The target is a Fis family transcriptional regulator from Cupriavidus: MARSKRPRKQYRPKHINPGAIVDAFAARLPMAVDKQQDVSLVAHQSLTALTQGKGSDFDVGCLAVAMNLSMLLSEIGVGREYLSIAIAGQEAVMRCKARAERTGKWGLDGPGIAAIEQAIDLHDQQLEIATQAQMSAVLREMNRRKANPEHVFRVEKENA

The starting design is a 64-residue minibinder: MKSFAEKMFDKYGDNLIDLILEAAKLQREAKKNGSKELEKKFSELVDYAAKSGIELLENIYKKR

Folding the sequences together gives this model.
């Protein structure tokens, strides 16, 4: 009887700032607005291409970078409450890759389109808030994980 | 001799975002001008950048 409706809390906040004023003494600026727009446009165009069945491995790679960026930004406190949205985007990209390896077709399923749409919306909002220092830290972390695959298999006690 | 993609990686190496933006720019210019030379450079950069992005995704996601 009490199961006729299943409304979950909304996961599309427009302006969430759970860690407001993380850097108390730093007035660091976000990236230039035109660069923010260029990064956002690439992600949106890649999603559109994949949705229309015109996508390629480049489009999947662009989305992969955007989803990784969003996830890492969330981890360091830029949108931390929405980490699960970034992870769902990563999972959708991984499903797209697995399907292409099996079928030769680069395409997204319906749940994948929805997940990536939400993750790109998060990503765009993170670009507006993240300082240049935070962006540099995330890009440096991306490079560290790419260059050191053995760190993935070793259980290190120390945090880097 | 280094390929075009390797030269761009040397130039932008620790900034995958800049590499992707450059690739998108090349794609747009090649399409606009119908240049086979630019299309070849785009293809080289795409192979490198797409592989790097997807490989990185698997490493980051599996770390949980």
């Amino acid at each position: 009887m009490a199961r006729s409706k299943r409304p979950r809390k909304q996961y599309r906040p427009k302006h969430i700032n759970p860690g407001a004023i993380v850097d108390a003494f730093a007035a660091r600026l976000p990236m230039a607005v035109d660069k923010q727009q260029d990064v956002s446009l690439v992600a949106h165009q890649s999603l559109t291409a994949l949705t229309q069945g015109k996508g390629s491995d480049f489009d999947v790679g662009c989305l992969a970078v955007a989803m990784n960026l969003s996830m890492l930004l969330s981890e360091i406190g830029v949108g931390r409450e929405y980490l699960s949205i970034a992870i769902a985007g990563q999972e959708a990209v991984m499903r797209c890759k697995a399907r292409a390896e099996r079928t030769g077709k680069w395409g997204l399923d319906g749940p994948g389109i929805a997940a990536i749409e939400q993750a790109i919306d998060l990503h765009d909002q993170q670009l507006e808030i993240a300082t240049q220092a935070q962006m540099s830290a995330v890009l440096r972390e991306m490079n560290r994980r790419k260059a050191n695959p053995e760190h993935v298999f070793r259980v290190e006690k120390e945090n880097a | 001799m280094k390929s075009f993609a390797e030269k761009m990686f040397d130039k932008y190496g620790d900034n995958l975002i800049d590499l992707i933006l450059e690739a998108a720019k090349l794609q747009r210019e090649a399409k606009k001008n119908g240049s086979k030379e630019l299309e070849k450079k785009f293809s080289e950069l795409v192979d490198y950048a797409a592989k790097s992005g997807i490989e990185l995704l698997e490493n980051i996601y599996k770390k949980r």

The site is largely helical. The binder's second helix lays L16, I17, I20 and L21 across a hydrophobic patch that includes target V39, C62, V65 and L69, with a salt bridge from binder D18 to target K35. Its third helix runs from target F58 past V60 and A64 toward M94 and R145.

All structures here are computed, so read every effect on binding as a prediction rather than a measurement. Each trial edits the best design so far, called the parent sequence.

Trial 1. With G to W at position 13, the binder is predicted to bind less tightly. Binder G13 sits in a loop, just grazing target N143, and the variant cannot be placed confidently on the target. The loop may need glycine's backbone freedom, or may lack room for an indole.

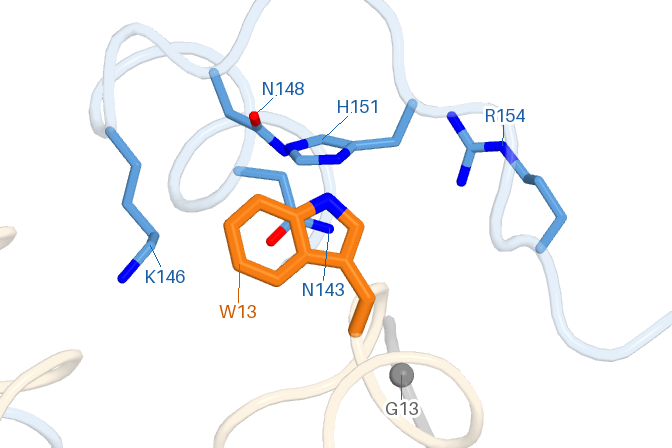
G to W at position 13, with the old residue in gray, the new one in orange, and target residues including N143 and K146 in blue. The close-ups each come from a single predicted structure, whose polar contacts are dashed; the text counts only contacts that most of the models share.

Trial 2. Binding after I to F at position 54 is predicted to be about the same. On the third helix, the ring keeps isoleucine's contacts with target V60 and K97 and adds A64, while binder E58 loses its salt bridge to target K97. Gain and loss may cancel, and the edit is not kept.

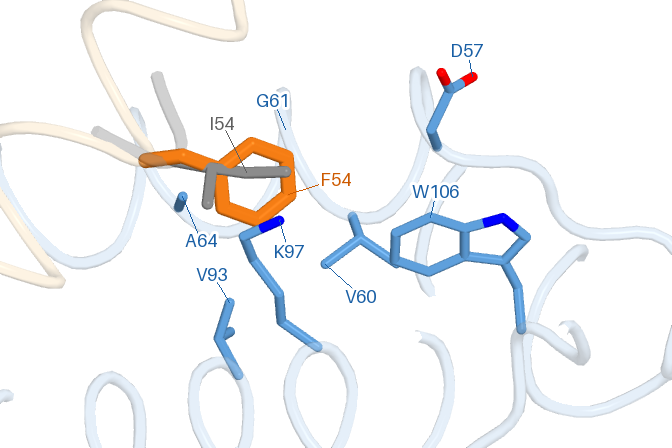
I to F at position 54, near target V60, A64 and K97.

Trial 3. As a variant of the parent sequence, G to A at position 53 with I to F at position 54 is a stronger predicted binder. Binder A53 settles against target G61, which glycine only brushed, and binder F54 meets target G61 and W106 as well as V60 and K97. Since phenylalanine alone made little difference, alanine is probably the deciding addition: its methyl group can fill a shallow gap and steady the helix. Both edits are carried forward.

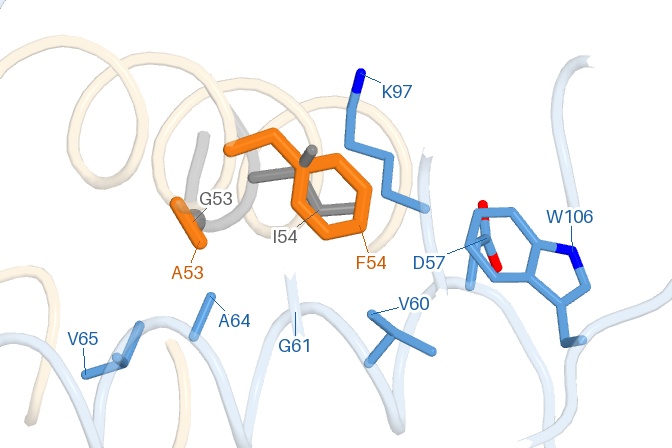
G to A at position 53 and I to F at position 54, with target V60, G61, K97 and W106.

Trial 4. In the event of N to I at position 15 and A to I at position 23, predicted affinity falls sharply. In the parent sequence, loop residue N15 touches target L139, and A23 on the second helix touches target F58. The variant has no reliable bound arrangement. A branched side chain could crowd that ring, or the loop could need asparagine, but the effects cannot be separated.

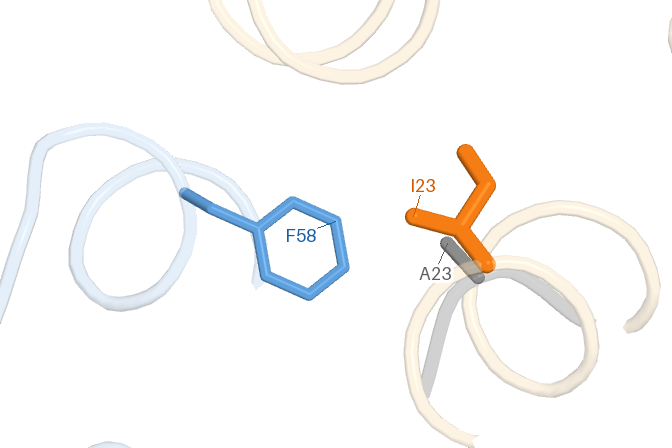
A to I at position 23, beside target F58.

Trial 5. With A to D at position 24 and E to F at position 55, the modelled binder holds the target less tightly. Binder position 24 trades target F58 for V42, while binder F55 reaches target K146 and P149, where glutamate made little contact. Binder N59 loses its hydrogen bond to the backbone of target R145. That loss, or a carboxylate against hydrophobic surface, may outweigh the new contacts.

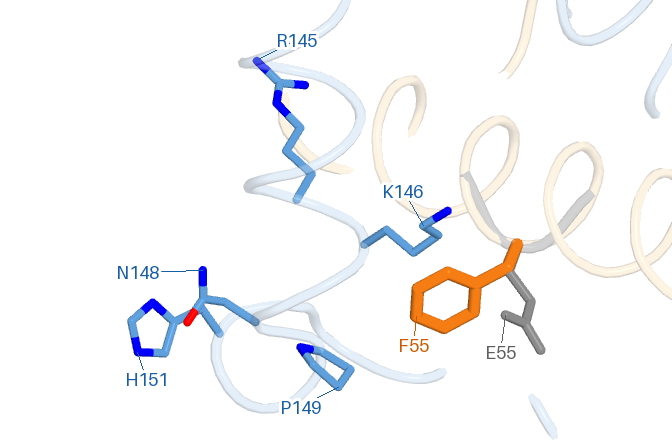
E to F at position 55, near target R145, K146 and P149.

Trial 6. Binding after I to V at position 20 and N to D at position 59 is computed to be weaker. The shorter valine keeps target C62 and V65 but no longer reaches F58. Binder D59 hydrogen-bonds to the backbone of target A147, whereas asparagine used R145. Looser hydrophobic packing is a plausible cause, though either edit could be responsible.

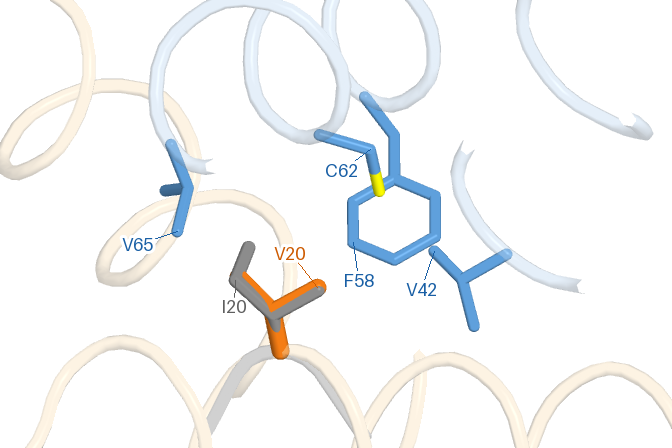
I to V at position 20, among target F58, C62 and V65.

Trial 7. The variant with F to G at position 54 is a weaker predicted binder than the parent sequence. Glycine gives up the ring's contacts with target V60, G61 and W106 and scarcely reaches K97. It probably leaves that surface uncovered and also makes the helix less stable.

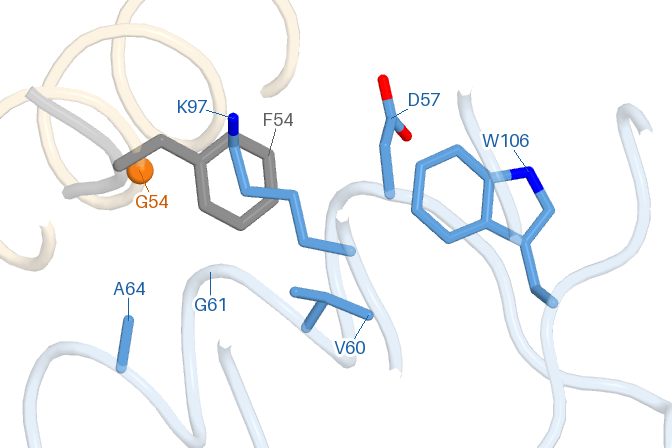
F to G at position 54, with target V60, G61, K97 and W106.

Trial 8. Given F to Y at position 9, affinity is expected to stay about where it is. Binder F9, on the first helix, only skims target F153, and tyrosine finds no lasting partner. The added hydroxyl seems to have little to do here, and the parent sequence stands.

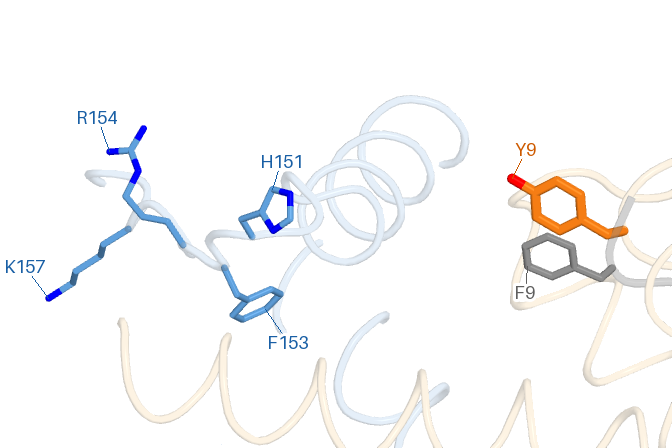
F to Y at position 9, with target H151, F153 and R154.

Trial 9. With V to A at position 46, the binder is predicted to bind much more tightly. Both side chains touch target F58 from the third helix, and elsewhere binder A24 and N59 lose contact with target F58 and A147, respectively. The contacts do not explain so large a gain. Alanine favors helices more than the beta-branched valine does, and it may also give the target's ring more room. The edit joins the parent sequence.

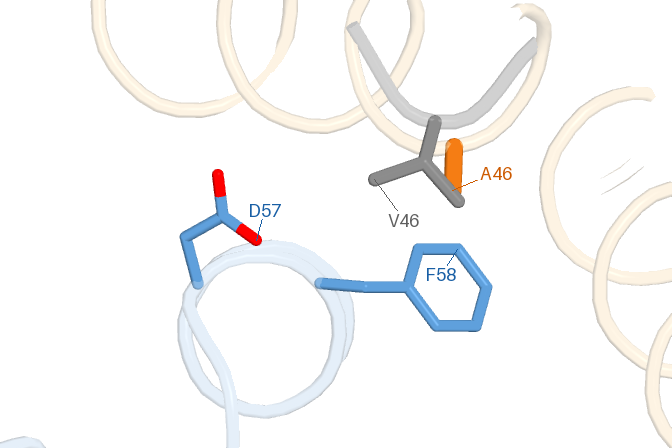
V to A at position 46, beside target D57 and F58.

Trial 10. Predicted binding after I to F at position 17 is essentially unchanged. The ring, on the second helix, retains target V39 and L139 but loses L69. Binder D14 gains a salt bridge to target K146, while binder I20 slips away from target F58. The patch seems to accommodate a larger hydrophobic group without benefiting, so isoleucine stays.

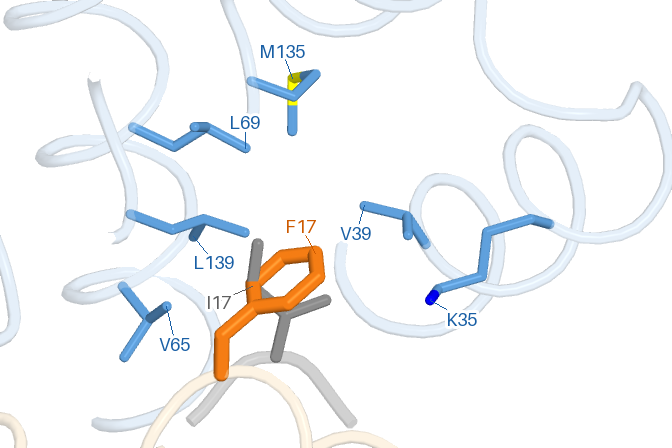
I to F at position 17, among target V39, L69 and L139.

Trial 11. As a variant of the parent sequence, A to G at position 53 is a weaker predicted binder. The contact with target G61 disappears, leaving only glancing approaches to A64, V65 and N68. New contacts elsewhere, including a salt bridge from binder R64 to target E75, apparently do not compensate. This reversal isolates alanine and supports the reading of trial 3.

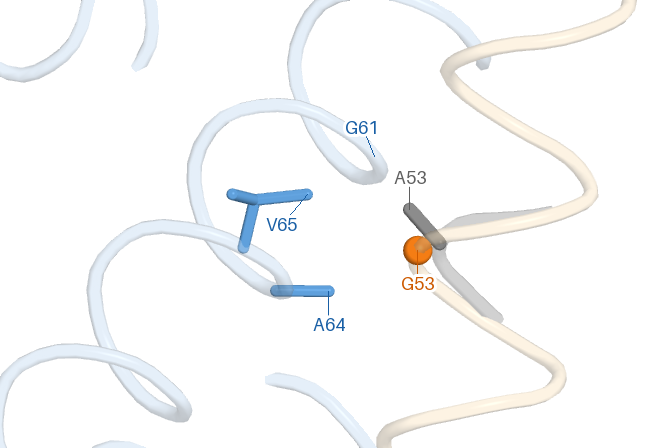
A to G at position 53, facing target G61, A64 and V65.

Trial 12. In the event of L to S at position 56, predicted affinity stays roughly level. Serine keeps target M142 but lets go of K146, which now forms a hydrogen bond with binder S52. Binder I60 also reaches target M142, so neighbors on the third helix may make up for the smaller side chain. Leucine is retained.

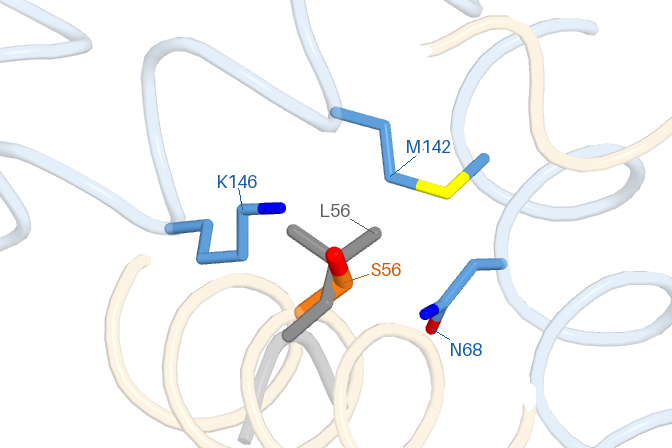
L to S at position 56, near target N68, M142 and K146.

Trial 13. With L to W at position 56 and I to Q at position 60, the binder is expected to bind less tightly. Tryptophan leaves target M142 and takes over N68, M71, L72 and R145, the surface binder I60 had covered, while glutamine lies against target F153. Binder A53 loses target G61, and binder Y61 loses its hydrogen bond to target E91. The bulky ring may shift the helix, but the loss of isoleucine could matter as much.

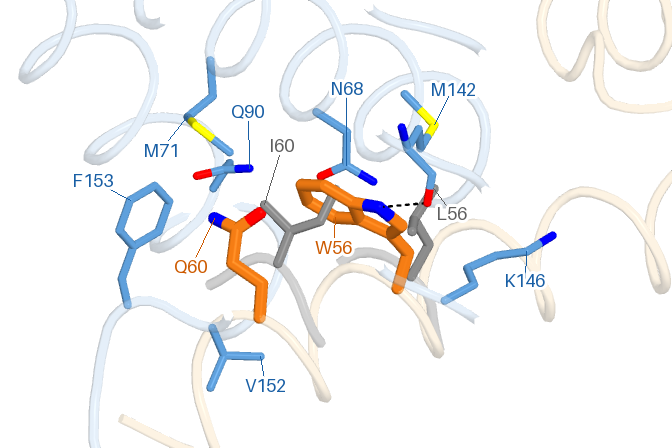
L to W at position 56 and I to Q at position 60, with target N68, M71, M142 and F153.

Trial 14. Binding after S to L at position 52 is predicted to be stronger. Serine hardly reaches target K146 from the third helix, whereas leucine rests against it, and binder F9 joins in. Lysine has a long hydrocarbon stem beneath its charge, and covering that stem may explain the gain. The edit is carried forward.

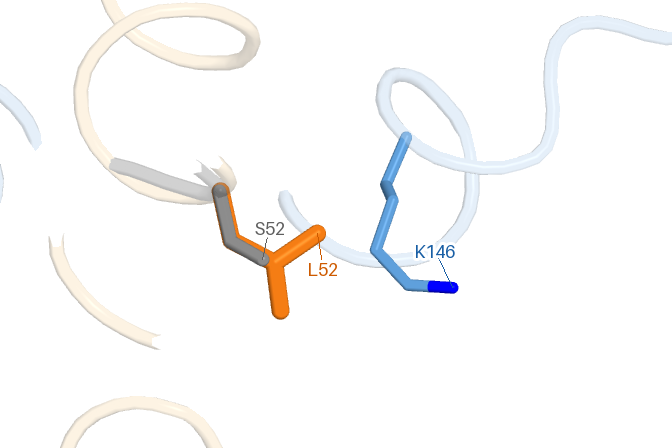
S to L at position 52, beside target K146.

Trial 15. The variant with E to D at position 58 is predicted to bind about as well as the parent sequence. Binder E58 has no persistent partner in this background, and aspartate only grazes target M94. Shortening a mostly unengaged acid probably changes little, and the edit is not kept.

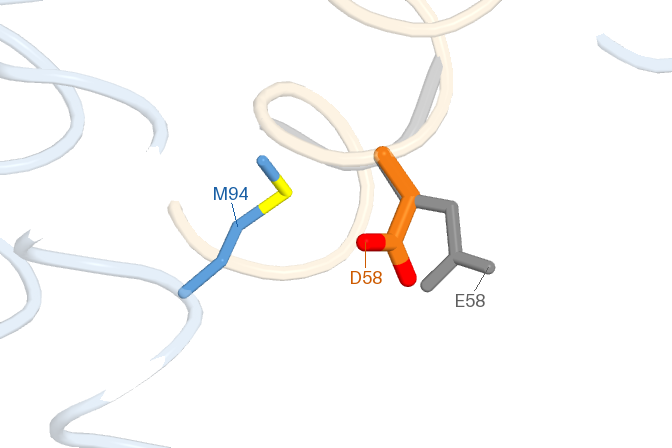
E to D at position 58, near target M94.

Trial 16. Given I to K at position 20, affinity is expected to drop steeply. Isoleucine nestles among target F58, C62 and V65, and with lysine the modelled complex becomes uncertain. The likely cost is burying a charge where nothing can replace the water around it.

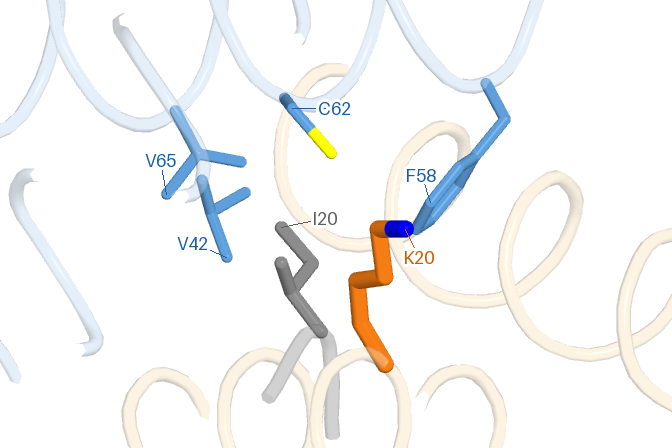
I to K at position 20, laid onto the parent sequence's pose among target V42, F58, C62 and V65.

Trial 17. With L to F at position 52, the binder is predicted to bind less tightly. Phenylalanine still meets target K146 and adds V152, so the contacts alone do not account for the loss. A rigid, flat ring may fit the lysine stem less well than leucine does.

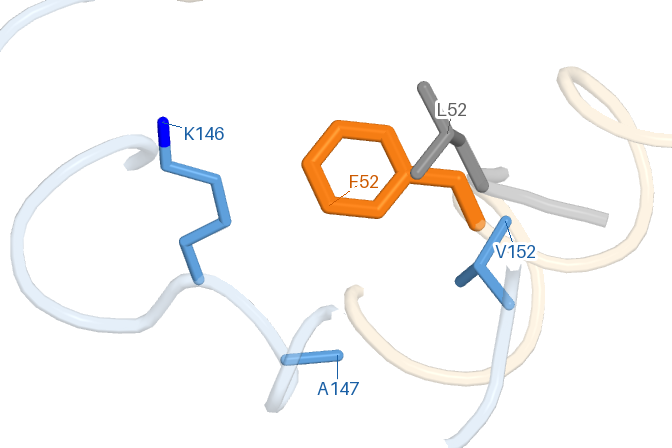
L to F at position 52, with target K146, A147 and V152.

The best design overall comes from trial 14 and is predicted to bind far better than the start, with a confidently modelled interface. It carries V to A at position 46, S to L at position 52, G to A at position 53 and I to F at position 54.

Its sequence is: MKSFAEKMFDKYGDNLIDLILEAAKLQREAKKNGSKELEKKFSELADYAAKLAFELLENIYKKR

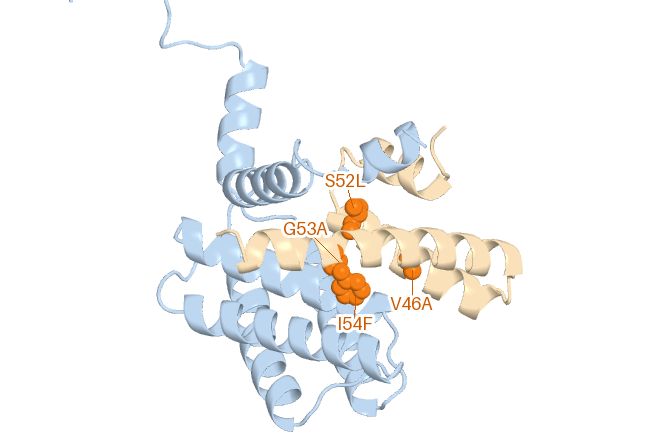
The whole final complex, with the target in pale blue, the binder in pale orange, and side chains that differ from the start as orange spheres.

For this target, the predictions favor hydrophobic faces on the binder's second and third helices, with each side chain sized to its place. On the second helix, they favor isoleucine at position 20 against target F58, C62 and V65, while position 17 accepts isoleucine or phenylalanine. On the third, they favor alanine at 46 beside target F58, alanine at 53 against target G61, leucine at 52 along target K146, and a substantial hydrophobic residue at 54 over target V60 and K97. Binder L57, I60 and Y61 extend this face, and binder D18 pairs with target K35, though none of these is tested alone. Binder positions 9, 56 and 58 tolerate tyrosine, serine and aspartate, respectively.

The predictions argue against lysine at binder position 20, glycine at 53 or 54, tryptophan in the loop at 13, and phenylalanine at 52. Paired edits suggest, less certainly, avoiding added bulk or charge near target F58, and tryptophan at binder position 56 together with glutamine at 60.